# Mutating a minibinder against a VRR-NUC domain-containing protein

The target is a VRR-NUC domain-containing protein from Rhizobiaceae.

Target sequence: MKESQIHKAVVQHWRALGNPGTLVATIPNMGSMGQYGLTKGLPDLIIIGPGIHGYLELKTEVGKLTQPQREFQALCTDRGIPFFVTHGRDEPIRLLEDLGIVRRAA

Starting binder sequence: SQREKLEVRYDHLQSQKEAAERKIKRQEAIGGAEADIMIASYKKIVKWSERQMAEVEAALKLV

This is the structural model for those sequences.
Amino acid sequence: MKESQIHKAVVQHWRALGNPGTLVATIPNMGSMGQYGLTKGLPDLIIIGPGIHGYLELKTEVGKLTQPQREFQALCTDRGIPFFVTHGRDEPIRLLEDLGIVRRAA
Amino acid sequence: SQREKLEVRYDHLQSQKEAAERKIKRQEAIGGAEADIMIASYKKIVKWSERQMAEVEAALKLV
Repeated sequence: MKESQIHKAVVQHWRALGNPGTLVATIPNMGSMGQYGLTKGLPDLIIIGPGIHGYLELKTEVGKLTQPQREFQALCTDRGIPFFVTHGRDEPIRLLEDLGIVRRAA
Repeated sequence: SQREKLEVRYDHLQSQKEAAERKIKRQEAIGGAEADIMIASYKKIVKWSERQMAEVEAALKLV
């Protein structure tokens, strides 16, 4: 499954099953439009829930962090900011369920 | 190298776990219903991080 398909599925899942008071939002990046003010290495998503505010980087089953993404991860490490990396379609959805950001599917 | 990348990932996960554990201690000192909700969320971060660290440890044995 392509990374873009995973991204769409995760955002659509939150739109359908997101708990009240939560957010899953896409972060624009330098590769999309070349717009001024964008930063390389930003993760795909901001995630917010009860007691949680951090970042989620979505990867394919074989995907790896780029060097700018590793630099962002290092900053999160230094500052105690939650930063999650998930692979494939199911892992990010399970993470969001575990964190209380989306409802568990029946 | 693959070993170095896995070690960086392990260090991040450990730091994330430890930050969540510090937040748990802070909330335990505050107490109350809101603190209990926050503690439950931080414990989920700890648990997720521990599972990922175990996977990284297993992967490190193969390199």

All structures and mutation effects described here come from computation, and none has been measured by experiment.

## Leucine in place of Gln16

Once leucine takes the place of the binder's Gln16, predicted affinity is lower than for the starting design. The mutation swaps a polar amide in the first helix for a hydrophobic side chain that cannot form hydrogen bonds. Neither design can be placed reliably on the target, so there are no contacts to explain the decline. Gln16 stays.

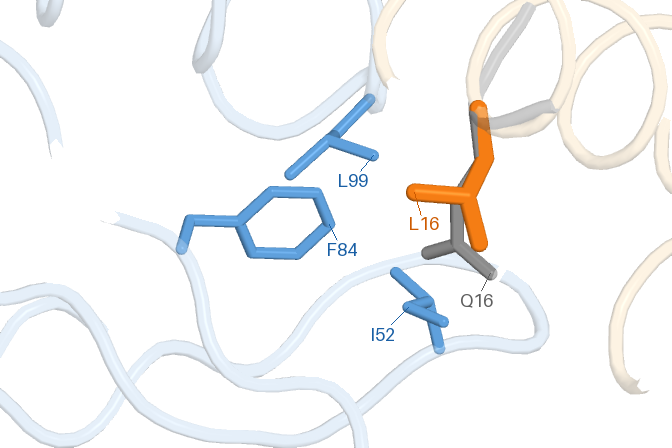
Leucine (orange) in place of Gln16 (gray), with the old binder laid onto the new pose near target residues Ile52, Phe84 and Leu99 (blue). Each close-up shows one of several predicted models, with close polar atoms joined by dashes; the text counts only contacts that most of the models share.

## Asparagine in place of Lys5 and methionine in place of Ala20

With asparagine in place of Lys5 and methionine in place of Ala20, the modelled association seems to improve. The binder now has a credible position on the target, in which Asn5 rests against the target's Lys64 and Met20 against its Gly80.

Removing a positive charge near Lys64 could ease repulsion, and methionine can reach surface that alanine cannot. The two first-helix mutations arrive together, so neither can take the credit alone. This variant becomes the best design so far.

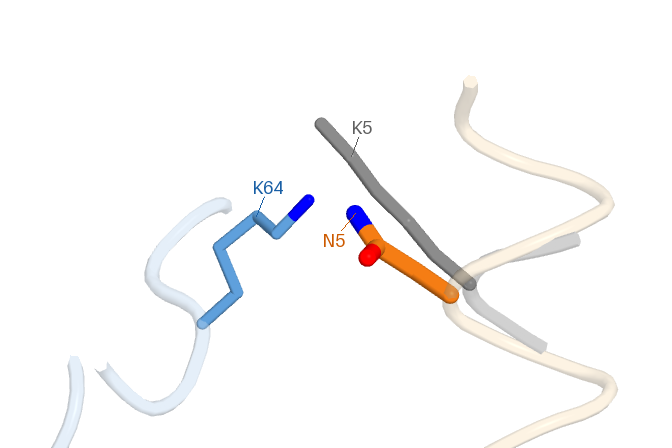
Asparagine in place of Lys5 beside the target's Lys64, with the old binder laid onto the new pose.

## Glutamine in place of Met20, leucine in place of Ile37 and valine in place of Ile45

The variant with glutamine in place of Met20, leucine in place of Ile37 and valine in place of Ile45 is expected to bind more weakly than the best design so far. Gln20 forms a hydrogen bond to the backbone of the target's Gly80, where methionine offers packing. On the second helix, Leu37 gives up a faint contact with the target's Pro50 and Gly51, and the neighboring Met38 loses Gly51.

Val45 still meets the target's Pro82 and Phe84, with a side chain one carbon smaller. Thinner packing may outweigh the new hydrogen bond, though the individual effects cannot be separated. None of these mutations is kept.

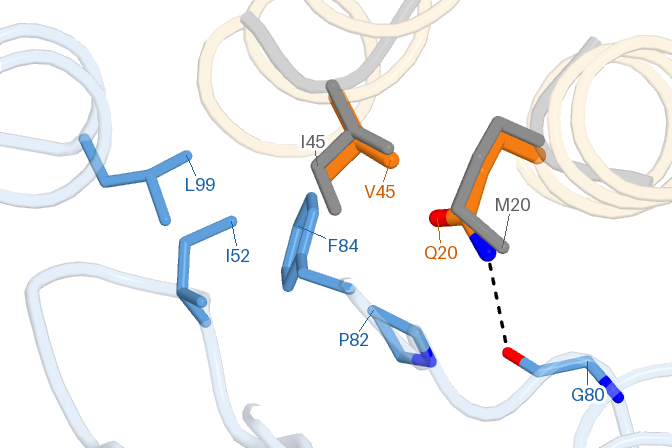
Valine in place of Ile45 and glutamine in place of Met20, with the target's Ile52, Gly80, Pro82 and Phe84.

## Glycine in place of Ser41

Once glycine stands in place of Ser41, predicted affinity is much higher. Serine hydrogen-bonds to the backbone of the target's Pro50 and lies against Gly51, whereas glycine only grazes these residues and Ile52.

Contacts shift elsewhere too. The binder's Ile37 settles onto the target's Pro50, its Met20 moves from Gly80 to Pro82, its His12 switches hydrogen-bond partners from Gln73 to Thr77, and its Asn5 stops packing against Lys64. Glycine usually costs a helix some stability, but here removing the side chain plausibly lets the binder seat better against the target's loop. Gly41 is carried forward.

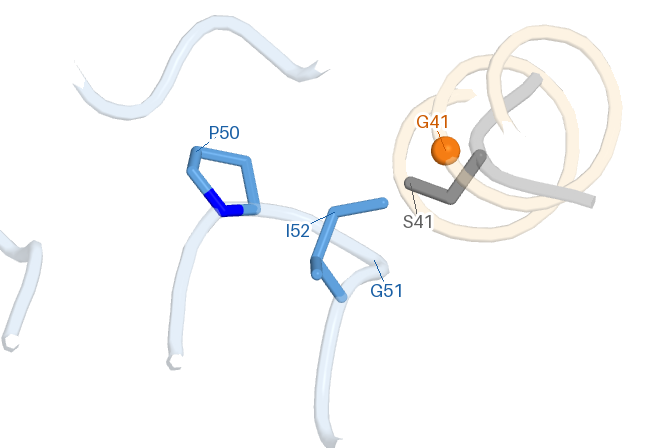
Glycine in place of Ser41, facing the target's Pro50, Gly51 and Ile52.

## Leucine in place of Arg9 and arginine in place of Lys44

With leucine in place of Arg9 and arginine in place of Lys44, the computed association seems to deteriorate sharply. Beforehand, Arg9 brushes the target's Val85 and His87, and Lys44 lies against its Leu99, presumably using the hydrocarbon part of its side chain. The variant has no dependable placement, so contacts cannot show which mutation does the damage. Both are dropped.

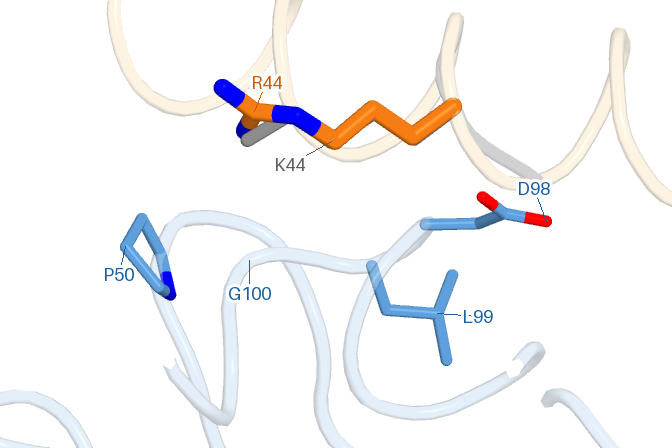
Arginine in place of Lys44, with the target's Pro50, Asp98, Leu99 and Gly100.

## Tryptophan in place of Glu55

The variant with tryptophan in place of Glu55 is predicted to bind on par with the best design so far. Glu55, on the second helix, sits close to the target's Glu91, which is also negative. Tryptophan removes that pairing but finds no lasting contact of its own. The repulsion may simply be mild, as it often is where water screens the charges. Glu55 remains.

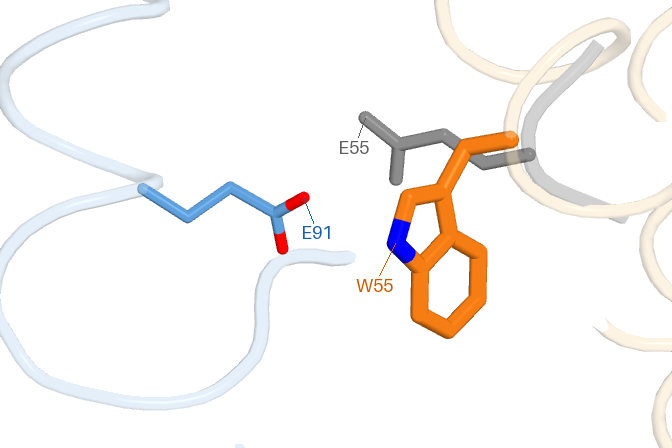
Tryptophan in place of Glu55, with the target's Glu91.

## Phenylalanine in place of Trp48

Once phenylalanine is in place of Trp48, computed affinity is much lower. Tryptophan spans the target's Phe84, on a strand, and Glu91 and Leu95, on a helix. The smaller ring keeps Phe84 and Leu95 but loses Glu91.

Meanwhile, the binder's Arg51 comes near the like-charged Arg94 of the target, and its Gln52 gains a hydrogen bond to the target backbone at Val85. The site appears to favor the full breadth of the indole ring, and Trp48 is retained.

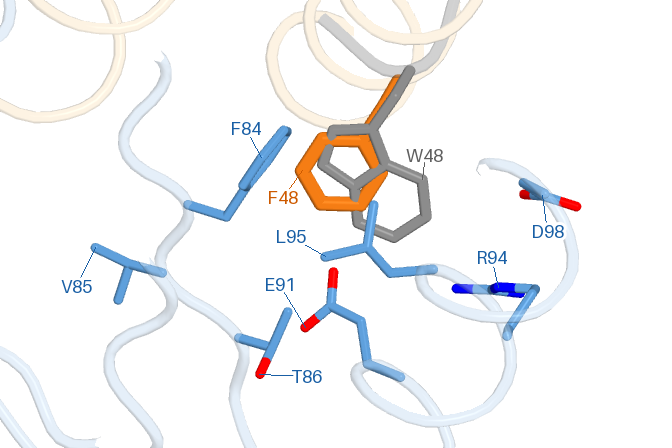
Phenylalanine in place of Trp48, among target residues including Phe84, Glu91, Arg94 and Leu95.

## Leucine in place of Ile45

With leucine in place of Ile45, the modelled association seems to weaken greatly. Isoleucine nestles into a hydrophobic patch formed by the target's Ile52, Pro82 and Phe84, while the leucine variant cannot be positioned with confidence. These side chains have the same atoms but branch at different carbons, which suggests that shape matters here as well as hydrophobicity. Ile45 stays.

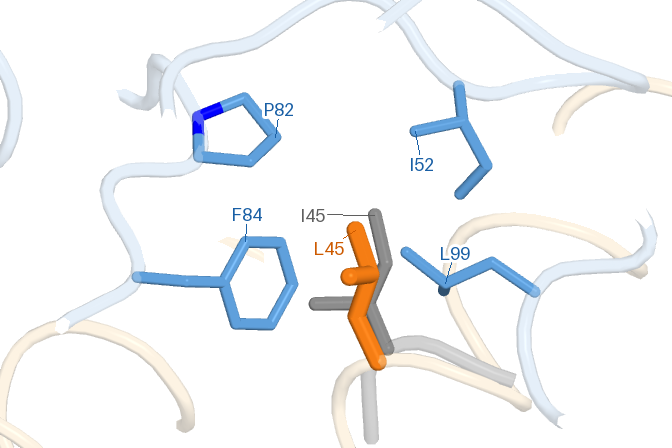
Leucine in place of Ile45, with the target's Ile52, Pro82, Phe84 and Leu99.

## Tyrosine in place of Asn5, alanine in place of Arg9 and glutamate in place of Lys44

The variant with tyrosine in place of Asn5, alanine in place of Arg9 and glutamate in place of Lys44 is expected to bind far more weakly than the best design so far. Asn5 and Arg9 make only glancing contacts beforehand, Lys44 rests on the target's Leu99, and no trustworthy arrangement emerges afterward.

As in the earlier variant that changes positions 9 and 44 together, the cause cannot be assigned to one residue. All three mutations are discarded.

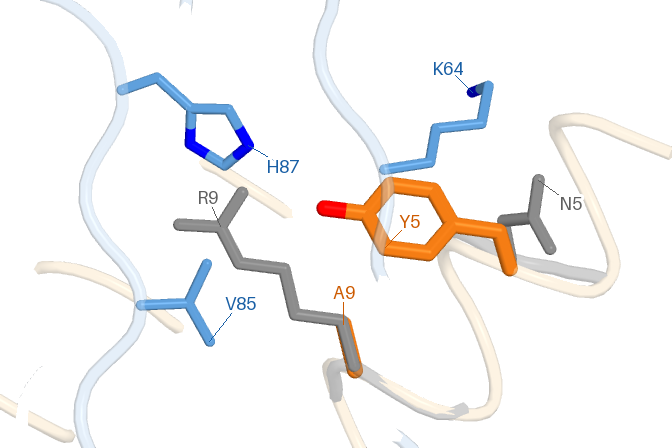
Tyrosine in place of Asn5 and alanine in place of Arg9, with the variant laid onto the earlier design's pose near the target's Lys64, Val85 and His87.

## Histidine in place of Arg9 and arginine in place of Ser15

Once histidine is in place of Arg9 and arginine in place of Ser15, predicted affinity is essentially unchanged. His9 makes no persistent contact. Where serine only skims the target's Thr77, Arg15 lies against it and forms a salt bridge with the adjacent Asp78.

A gain at position 15 may offset a loss at position 9, or both effects may be small. Neither mutation is carried forward.

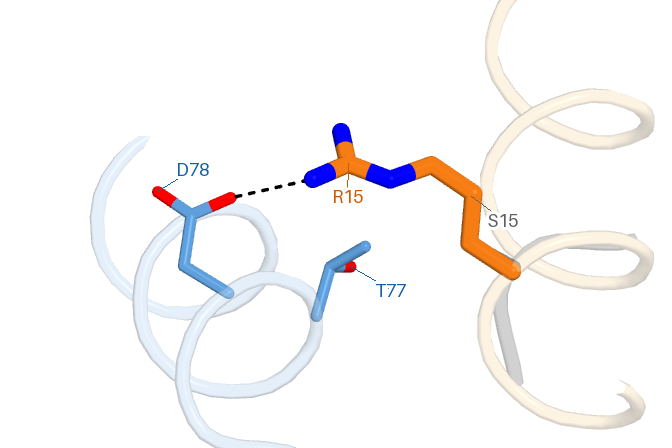
Arginine in place of Ser15, beside the target's Thr77 and Asp78.

## Asparagine in place of Gly41

With asparagine in place of Gly41, the predicted association deteriorates steeply. Glycine hardly meets the target, whereas asparagine hydrogen-bonds to its Pro50 backbone and presses against Gly51 and Ile52. The binder's Asn5 and His12 regain their earlier contacts with Lys64 and Gln73, but its Ile37 and Met38 lose their packing against Pro50 and Gly51.

Serine and asparagine both bond to the same backbone, and both fare far worse than glycine. A side chain here probably acts as a wedge between the helix and the target. Gly41 is kept.

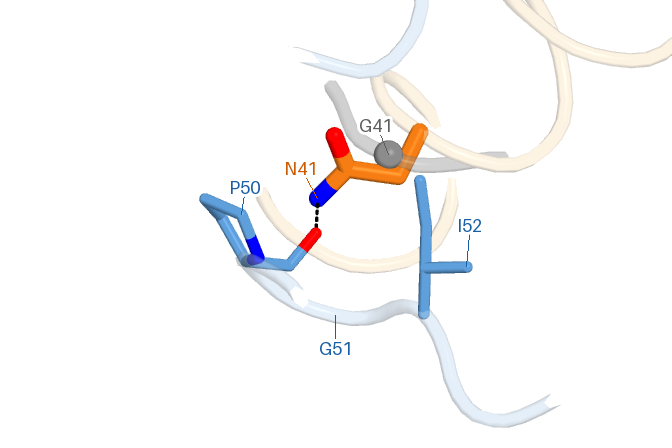
Asparagine in place of Gly41, facing the target's Pro50, Gly51 and Ile52.

## Tyrosine in place of Leu13

The variant with tyrosine in place of Leu13 is predicted to bind more strongly than the best design so far. Leucine has no consistent partner, while tyrosine reaches from the first helix to hydrogen-bond with the backbone of the target's Val85. An exposed strand can offer unpaired backbone groups, and a long side chain tipped with a hydroxyl plausibly suits them. Tyr13 joins the design.

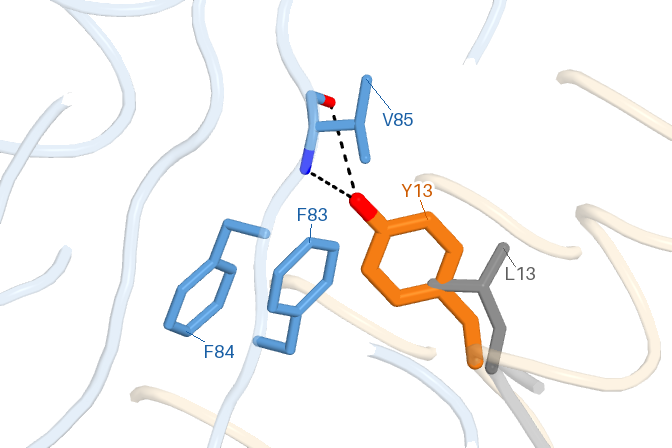
Tyrosine in place of Leu13, with the target's Phe83, Phe84 and Val85.

## Valine in place of Ile37

Once valine sits in place of Ile37, computed affinity is about the same. Both residues rest against the target's Pro50, so isoleucine's extra carbon appears to add little. The design keeps Ile37.

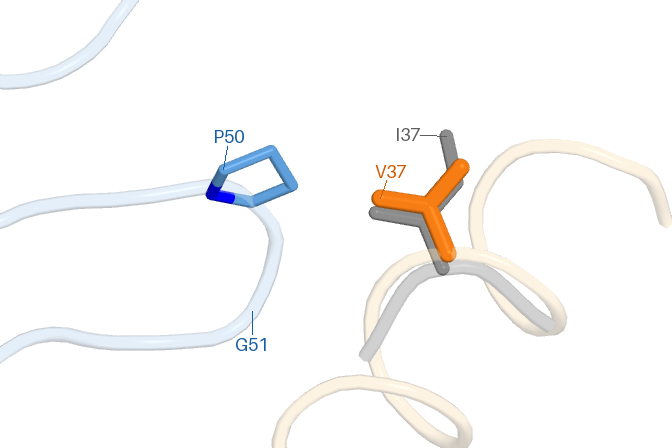
Valine in place of Ile37, next to the target's Pro50 and Gly51.

## Glutamate in place of Lys23, asparagine in place of Ser49 and lysine in place of Gln52

With glutamate in place of Lys23, asparagine in place of Ser49 and lysine in place of Gln52, the modelled association seems to improve. Lys52 turns a marginal contact with the target's Glu91 into a salt bridge. Glu23 leans on the target's Gly80 instead of hydrogen-bonding to its backbone, and position 49 has no stable contact before or after.

The binder's Asn5 now hydrogen-bonds to the target's Lys64, and its Arg9 bonds to the Glu61 backbone and lies against His87. In exchange, the binder's His12 and Tyr13 lose their hydrogen bonds to the Phe83 and Val85 backbone, and Ile37 leaves Pro50. The salt bridge is an appealing explanation, but no variant isolates it. All three mutations are carried forward.

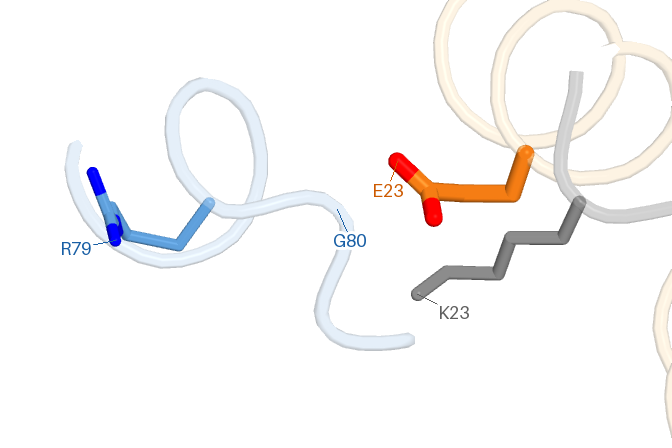
Glutamate in place of Lys23, near the target's Arg79 and Gly80.

## Tryptophan in place of Asn5 and phenylalanine in place of Tyr13 and Gln16

The variant with tryptophan in place of Asn5 and phenylalanine in place of both Tyr13 and Gln16 is expected to bind much more weakly than the best design so far. Trp5 touches the target's Lys64 without asparagine's hydrogen bond, and Phe13 loses tyrosine's light contacts with the target's Val85, His87 and Glu91. Phe16 covers the target's Pro82, Phe83 and Phe84 but forfeits glutamine's hydrogen bonds to Thr77 and the Phe83 backbone. The binder's Arg9 also lets go of Glu61 and His87.

Taken together, the aromatic rings seem a poor substitute for the first helix's polar contacts. None is kept.

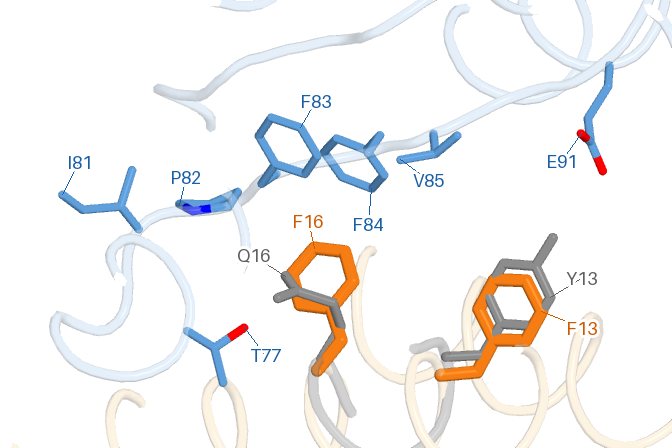
Phenylalanine in place of Gln16 and Tyr13, with target residues including Thr77, Pro82, Phe83, Phe84 and Val85.

## Isoleucine in place of Trp48

Once isoleucine is in place of Trp48, predicted affinity is far lower. Tryptophan at this stage covers the target's Phe84, Glu91, Arg94 and Leu95. Isoleucine holds only Leu95 of these and meets Asp98 and Leu99 instead.

The binder's Ala19 and Arg22 pick up the target's Thr77, its Met38 loses Gly51, and its Glu55 moves away from Glu91, hinting that the whole binder shifts. Like phenylalanine, isoleucine is probably too small to fill this site. Trp48 stays.

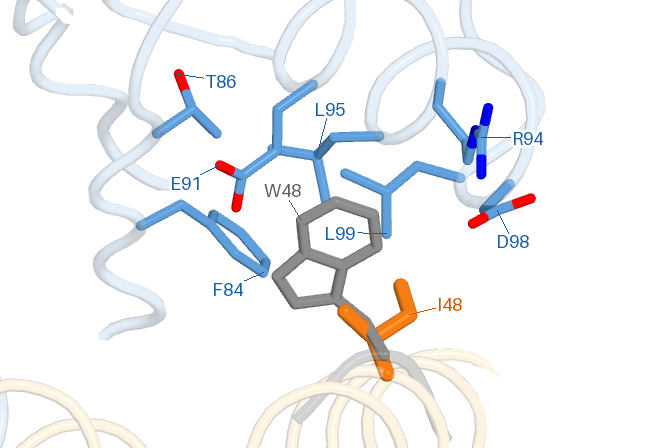
Isoleucine in place of Trp48, among target residues including Phe84, Glu91, Leu95, Asp98 and Leu99.

## The final design

The best design overall carries Asn5, Tyr13, Met20, Glu23, Gly41, Asn49 and Lys52. It is predicted to bind far better than the starting design, with a confidently modelled interface.

Final binder sequence: SQRENLEVRYDHYQSQKEAMEREIKRQEAIGGAEADIMIAGYKKIVKWNERKMAEVEAALKLV

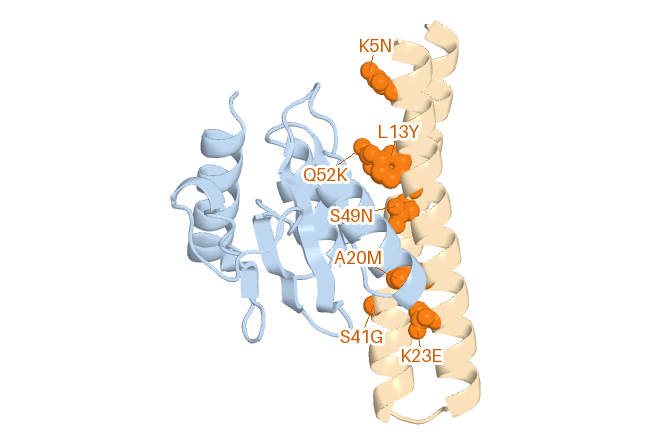
The final complex, with the target in pale blue, the binder in pale orange and the side chains that differ from the start as orange spheres.

## What this target wants from a binder

On the second helix, the predictions favor closely fitted hydrophobic residues: tryptophan at 48 across the target's Phe84 and the helix bearing Leu95, and isoleucine at 45 against Ile52, Pro82 and Phe84. They also favor glycine at 41, opposite the target's Pro50 and Gly51. Single mutations support all three choices. Around them, the binder's Met38 and Lys44 add packing, and its Arg51 and Lys52 pair with the target's Asp98 and Glu91, although their separate contributions are untested.

On the first helix, the predictions mostly favor side chains that can hydrogen-bond. Asn5, Arg9, His12 and Gln16 bond to the target's Lys64, Glu61, Gln73 and Thr77 respectively, with Gln16 also reaching the Phe83 backbone, while Met20 covers Gly80 and Pro82. Tyrosine is preferred to leucine at 13, even though its hydrogen bond is absent from the final model.

The predictions argue against smaller residues at 48, leucine at 45, serine or asparagine at 41, hydrophobic replacements for Gln16, and changing Arg9 and Lys44 together. An added hydrogen bond or salt bridge does not by itself improve predicted binding, particularly when nearby packing is lost.